Side-chain replacements in a minibinder against a DNA polymerase V subunit

The target is the autoproteolytic subunit of bacterial translesion error-prone DNA polymerase V.

Target sequence: MRVTILGRLSPAKIFSQYVDSRVPAGFPSPAADYEELTLSIDDLVDLRAPNVYLVRVSGPSMIGAGIYDGDVLVVNRALEARSGNIVVAYVDGGMTVKRLQISAAGVWLQPENTDYKALAVTESLHVWGVATHNLHSLCSR

Starting binder sequence: SPNYRRYIDQSDEGFRNPVKKIVKKIKRLMKSKEPGAKEKAREAAENLRQLLPVFKDEFGEDNPLYKEAEKLLKEVEAQ

Co-folded model of the target and the binder:
Amino acid sequence: MRVTILGRLSPAKIFSQYVDSRVPAGFPSPAADYEELTLSIDDLVDLRAPNVYLVRVSGPSMIGAGIYDGDVLVVNRALEARSGNIVVAYVDGGMTVKRLQISAAGVWLQPENTDYKALAVTESLHVWGVATHNLHSLCSR
Amino acid sequence: SPNYRRYIDQSDEGFRNPVKKIVKKIKRLMKSKEPGAKEKAREAAENLRQLLPVFKDEFGEDNPLYKEAEKLLKEVEAQ
């Protein structure tokens, strides 16, 4: 799966206030409703954490993990990579997205598509970051 | 079983190694007279171009490897 690094998130917060602000006019509100409840999308997915990057992916090798062509991964470069994590790693002069598998049999980069073969890691593998979330558009237009 | 940490490199110095390897590969390809060498150099340059903004963020634009890589990209693009 090919990777394009989009960059780090802007410091601006995104708020979702509609639940509280959509209370119809004229309804009595308890005193607790005077406080505006705000929700930043970057708090939900930890987008403001240091070393968090957005990464666009292309190709079908991760569809079994629900990661599709054109999706945007939230990648954390501060997380220690563990077996079972989806990682962005540097292989053969390019960056790729795979599932990291570590077992008694060795270290593997596993695609999430049966049409693709796992890659055995026989030397040091540079892991650029751990994917924590996938931003998948449900509307292609 | 083997120590799994030995296979996984997430260090800052480890990130320099991929960039060093791409730079060396591009330089070799730019000097090569083999058919297709320039096209392979452009492919490697695209991978390097993708990494440079992150490298700059980690190590700064005054880093000698960053400056070398940026100059090399301009040379490849001028072909």

All structures here are modeled, and the effects on binding are estimates that no experiment has tested.

If serine is put in place of binder Tyr4, the mutant is predicted to match the parent sequence, meaning the best design so far. In this loop, tyrosine packs against target Val107, whereas serine hydrogen-bonds to the backbone of target Ser103. Binder Tyr7 also loses contact with target Val121 and Thr122. The new bond may offset the lost packing, and Tyr4 stays.

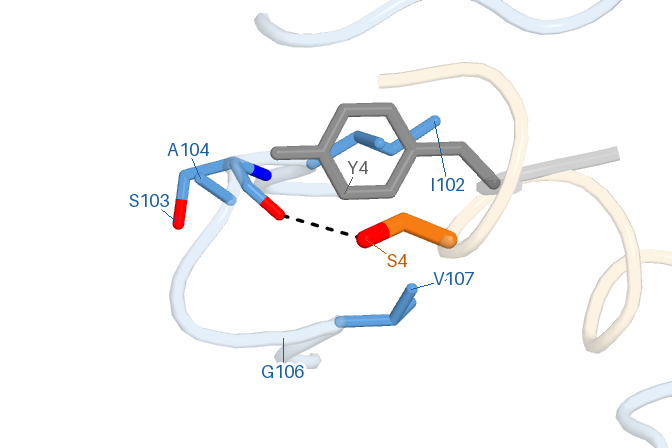
Serine (orange) in place of Tyr4 (gray), with target residues including Ser103 and Val107 (blue). In every panel, a dashed line is a polar contact in that particular model; the text follows the consensus of the predictions, so the two can differ.

Where the binder takes threonine in place of Ser11, lysine in place of Glu34, asparagine in place of Gln50 and aspartate in place of Glu58, predicted affinity climbs. In helix 2, Asn50 keeps glutamine's contacts with target Val3 and Thr4, and also packs against target Ile5 and hydrogen-bonds to its backbone. Asp58 preserves a salt bridge to target Arg77, while loop positions 11 and 34 make little or no contact. The shorter amide may fit the target strand better, but no replacement is isolated. All four are carried forward.

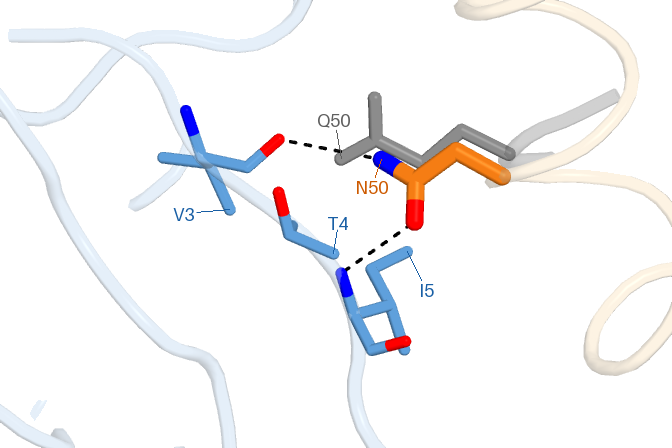
Asparagine in place of Gln50, with target Val3, Thr4 and Ile5.

With isoleucine in place of Asp9, the binder's modeled hold is looser. The backbone of this loop residue hydrogen-bonds to target Leu125, His126 and Val127. A branched, nonpolar side chain may disturb that pairing, though the mutant cannot be placed reliably on the target. Asp9 stays.

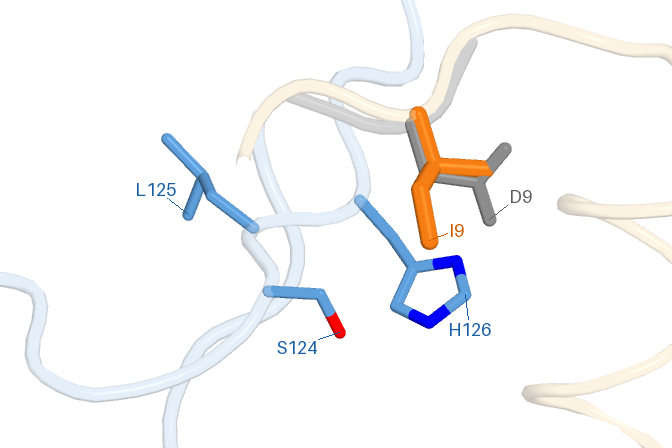
Isoleucine in place of Asp9, with target Ser124, Leu125 and His126.

If methionine goes in place of binder Ile8, the parent sequence is expected to remain much the better binder. Ile8 reaches from the loop to target Leu100 and Val127. The mutant has no dependable bound structure, but this hydrophobic patch may prefer a compact, branched side chain to a long, flexible one.

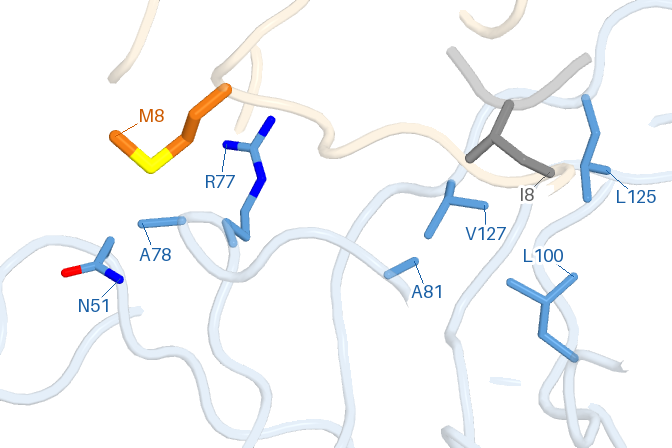
Methionine in place of Ile8, laid onto the earlier design's pose, with target Leu100, Leu125 and Val127.

Where lysine stands in place of Asp12 in helix 1, the binder's predicted affinity climbs sharply. Neither residue touches the target consistently, so contacts do not explain the gain. Reversing the charge could alter longer-range electrostatics or the binder's own conformation. Lys12 joins the parent sequence.

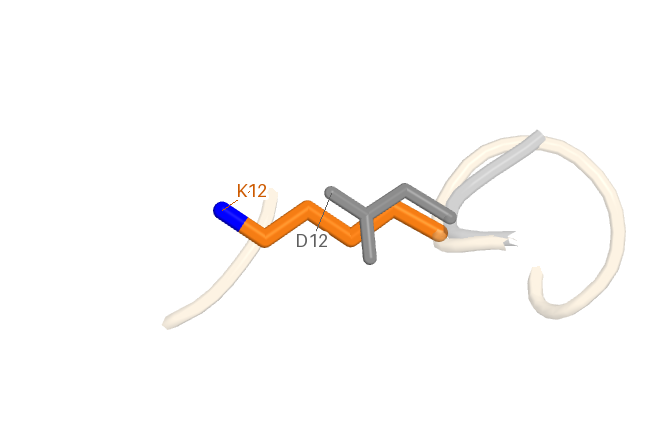
Lysine in place of Asp12, with no target residue near enough to draw.

Putting isoleucine in place of binder Gln10 makes the computed hold far looser. This loop glutamine hydrogen-bonds to the backbone of target Leu79 and Ala81 and lies against target Glu80, Ala81 and Val127. Isoleucine's side chain cannot form such bonds, which may be why the mutant finds no convincing placement. Gln10 is retained.

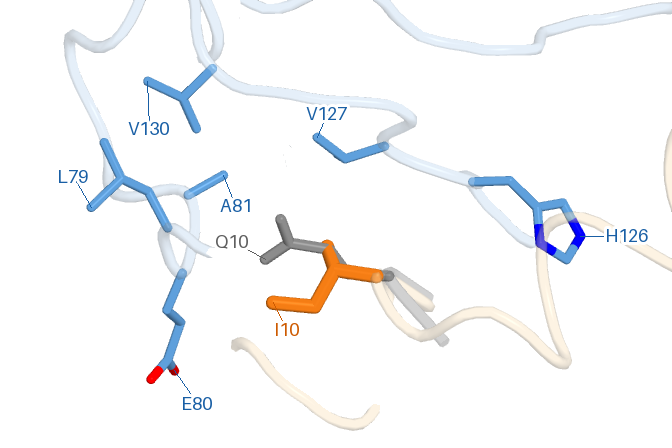
Isoleucine in place of Gln10, with target Leu79, Glu80, Ala81 and Val127.

If the binder takes phenylalanine in place of Ile8, leucine in place of Asp9, isoleucine in place of Phe15 and tryptophan in place of Asp58, the parent sequence is predicted to stay far ahead. Besides altering two loop anchors, the mutant removes the helix 1 ring that meets target Met95, His126 and Trp128, and the charge that pairs with target Arg77. Its binding mode is uncertain, and the loss cannot be assigned to one replacement.

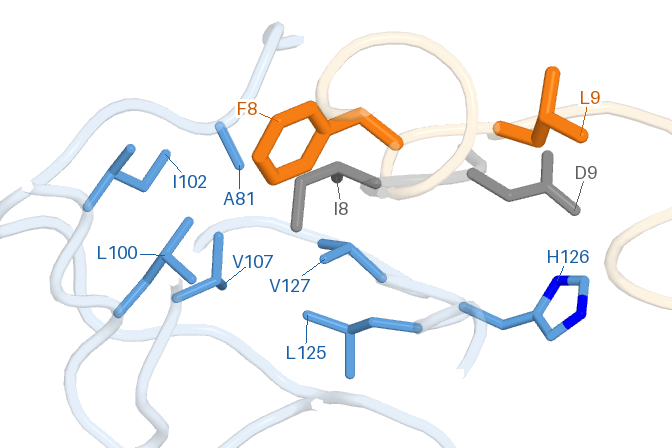
Phenylalanine in place of Ile8 and leucine in place of Asp9, with target Leu100, Leu125, His126 and Val127.

Where glycine is used in place of binder Asn50, modeled affinity falls. Glycine only grazes target Ile5, giving up the hydrogen bonds to the target backbone at Val3 and Ile5 and the packing against Thr4. This suggests that the amide helps fasten helix 2 to that strand, and Asn50 stays.

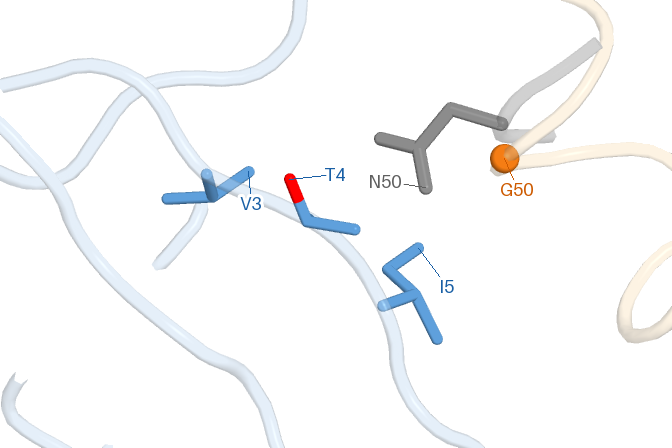
Glycine in place of Asn50, with target Val3, Thr4 and Ile5.

Restoring serine in place of binder Thr11 leaves the predicted hold neither tighter nor looser. Both small hydroxyl residues merely brush target His126, so Thr11 probably contributed little to the earlier combined gain. The parent sequence keeps threonine.

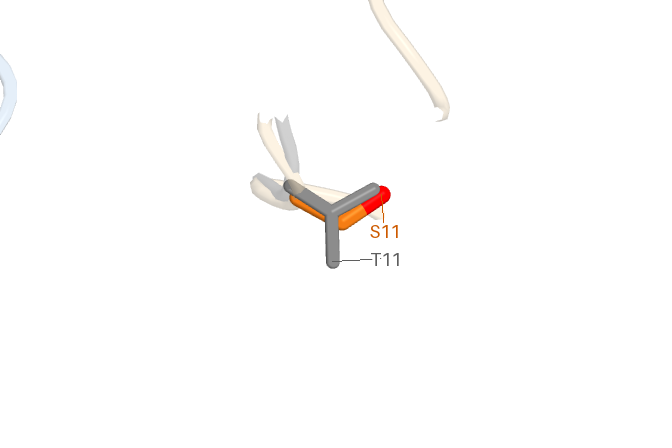
Serine in place of Thr11, with no target residue near enough to draw.

If glycine goes in place of binder Gln10, the parent sequence is expected to bind far better, and it is kept. Glutamine's hydrogen bonds and packing give way to glancing contact with target His126 and Val127. Since both glycine and bulky isoleucine fare poorly, the site probably needs a polar group with glutamine's reach.

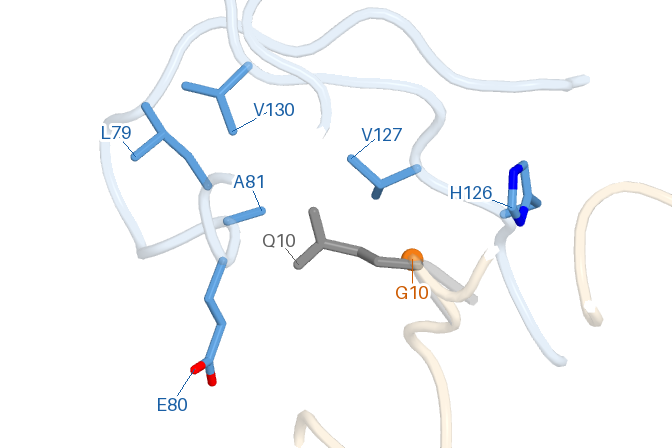
Glycine in place of Gln10, with target Leu79, Ala81, His126 and Val127.

Where histidine stands in place of binder Asp9, computed affinity drops steeply. Backbone pairing with target Leu125 and Val127 survives, and histidine rests against target Ser124 and His126. Binder Gly14, Phe15 and Asn47 even gain contacts with target His126, Tyr90 and Gly93, respectively. These contacts do not account for the loss, and Asp9 remains.

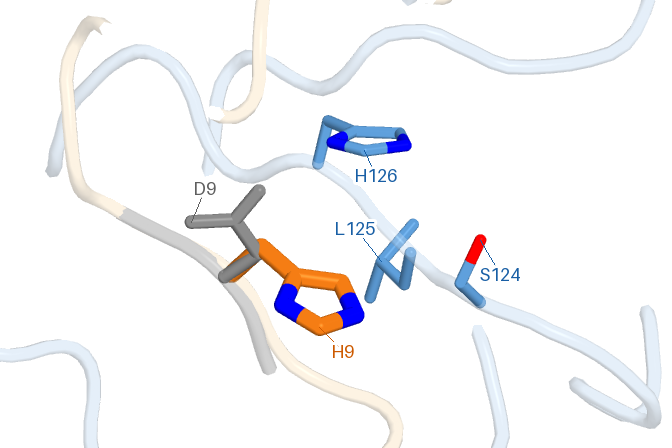
Histidine in place of Asp9, with target Ser124, Leu125 and His126.

With threonine in place of Val54 in helix 2, the binder's predicted hold is tighter. Threonine keeps valine's packing against target Tyr53 and Trp128 but leaves target Ile5. Binder Asn47 gains packing against target Gly93, while binder Arg5 loses target Glu80 and Ala81, and binder Asp57 loses its salt bridge to target Arg8. The contacts offer no clear explanation, though a hydroxyl may suit a partly polar site. Thr54 is carried forward.

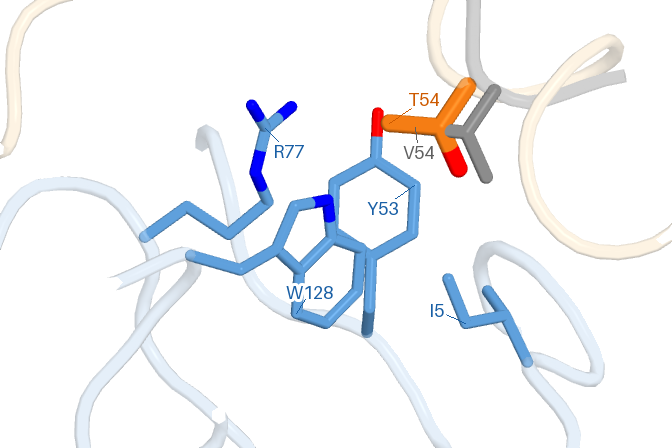
Threonine in place of Val54, with target Ile5, Tyr53, Arg77 and Trp128.

If the binder takes asparagine in place of Tyr7, leucine in place of Gln10, valine in place of Ile22 and methionine in place of Thr54, the parent sequence is predicted to remain far superior. In the parent, Tyr7 meets target Val107, Ile22 meets target Tyr90, and Thr54 meets target Tyr53 and Trp128. The mutant yields no trustworthy complex. Losing Gln10 could suffice, judging by its single replacements, but the others may contribute.

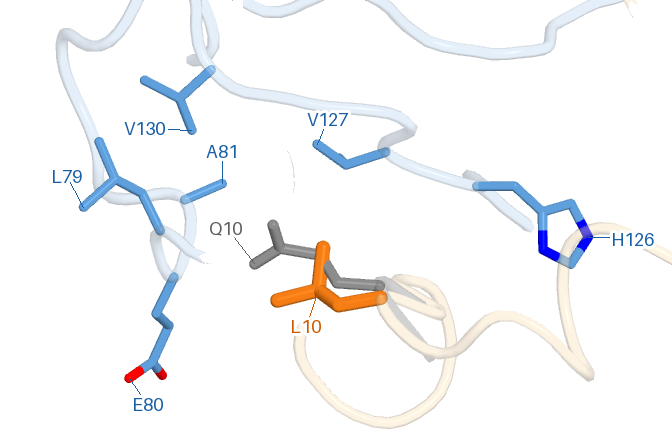
Leucine in place of Gln10, with target Leu79, Glu80, Ala81 and Val127.

Where serine is used in place of binder Asp9, modeled affinity declines. The backbone hydrogen bonds to target Leu125, His126 and Val127 all persist, so the cause is not evident. Serine, histidine and isoleucine all lack aspartate's negative charge, which may matter for electrostatics or loop shape. Asp9 stays.

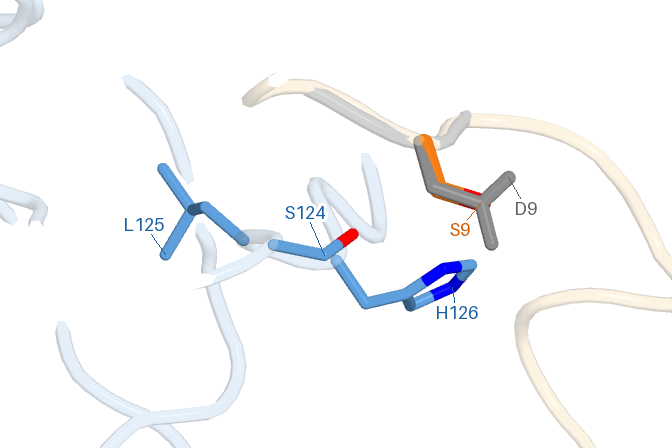
Serine in place of Asp9, with target Ser124, Leu125 and His126.

Putting serine in place of binder Asn50 makes the expected hold far looser. Serine scarcely reaches target Thr4 and Ile5, and the hydrogen bonds to that strand disappear. Binder Asn47 also loses packing against target Gly93, although binder Lys21 gains target Tyr90 and binder Asp57 regains target Arg8. Like glycine, serine seems too short, and Asn50 is retained.

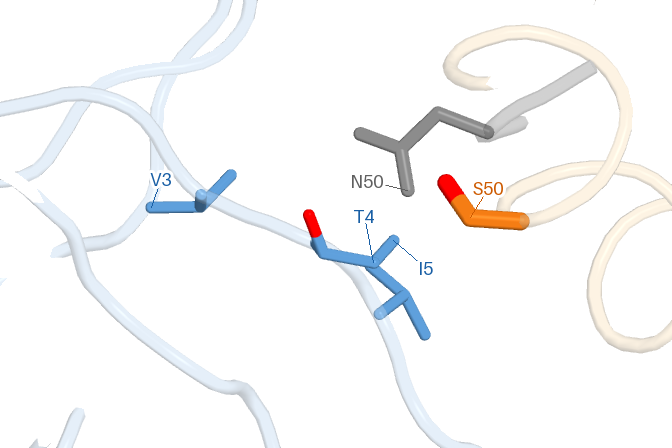
Serine in place of Asn50, with target Val3, Thr4 and Ile5.

If leucine goes in place of binder Pro18 in helix 1, the mutant is predicted to outperform the parent sequence. Both residues contact target Tyr90 and His126, but leucine may cover these rings better or make the helix more regular. Binder Asp9 adds a hydrogen bond to target His126, binder Arg5 bonds again to the backbone of target Ala81, and binder Asp57 recovers its bridge to target Arg8. Binder Asn47 and Thr54 lose packing against target Gly93 and Tyr53, respectively. Leu18 is kept.

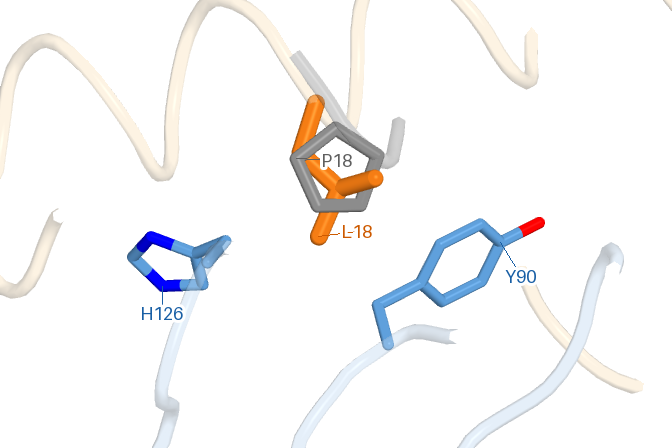
Leucine in place of Pro18, with target Tyr90 and His126.

The best design overall carries Thr11, Lys12, Leu18, Lys34, Asn50, Thr54 and Asp58. Its interface is modeled with confidence, and it is predicted to bind far better than the starting binder.

Final sequence: SPNYRRYIDQTKEGFRNLVKKIVKKIKRLMKSKKPGAKEKAREAAENLRNLLPTFKDDFGEDNPLYKEAEKLLKEVEAQ

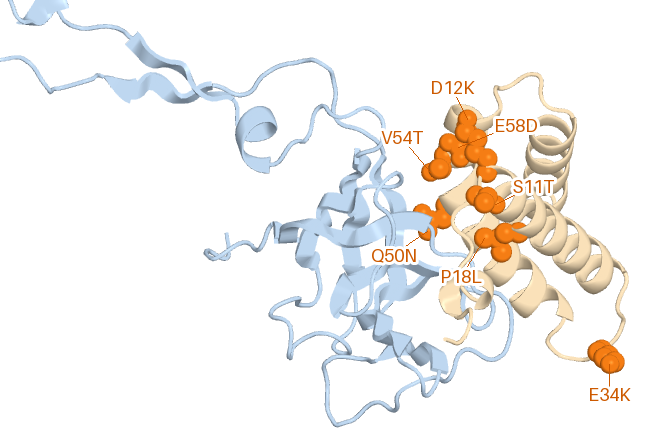
The final complex, with the target pale blue, the binder pale orange and side chains that differ from the start as orange spheres.

The predictions favor a binder loop whose backbone, at positions 7 and 9, pairs with target Leu125 and Val127. That loop does best with branched, hydrophobic isoleucine at 8 against target Leu100 and Val127, aspartate at 9, and glutamine at 10 to reach the target backbone at Leu79 and Ala81. Binder positions 4 and 11 tolerate serine.

In helix 1, they favor lysine over aspartate at 12 and leucine over proline at 18, with nonpolar Phe15 and Ile22 helping to cover target Tyr90, His126 and Trp128. In helix 2, they favor asparagine at 50 to bond to the target strand and threonine over valine at 54, while acidic residues at 57 and 58 pair with target Arg8 and Arg77. They weigh against methionine at 8, giving up aspartate at 9, removing the amide at 10, and shrinking position 50 to serine or glycine.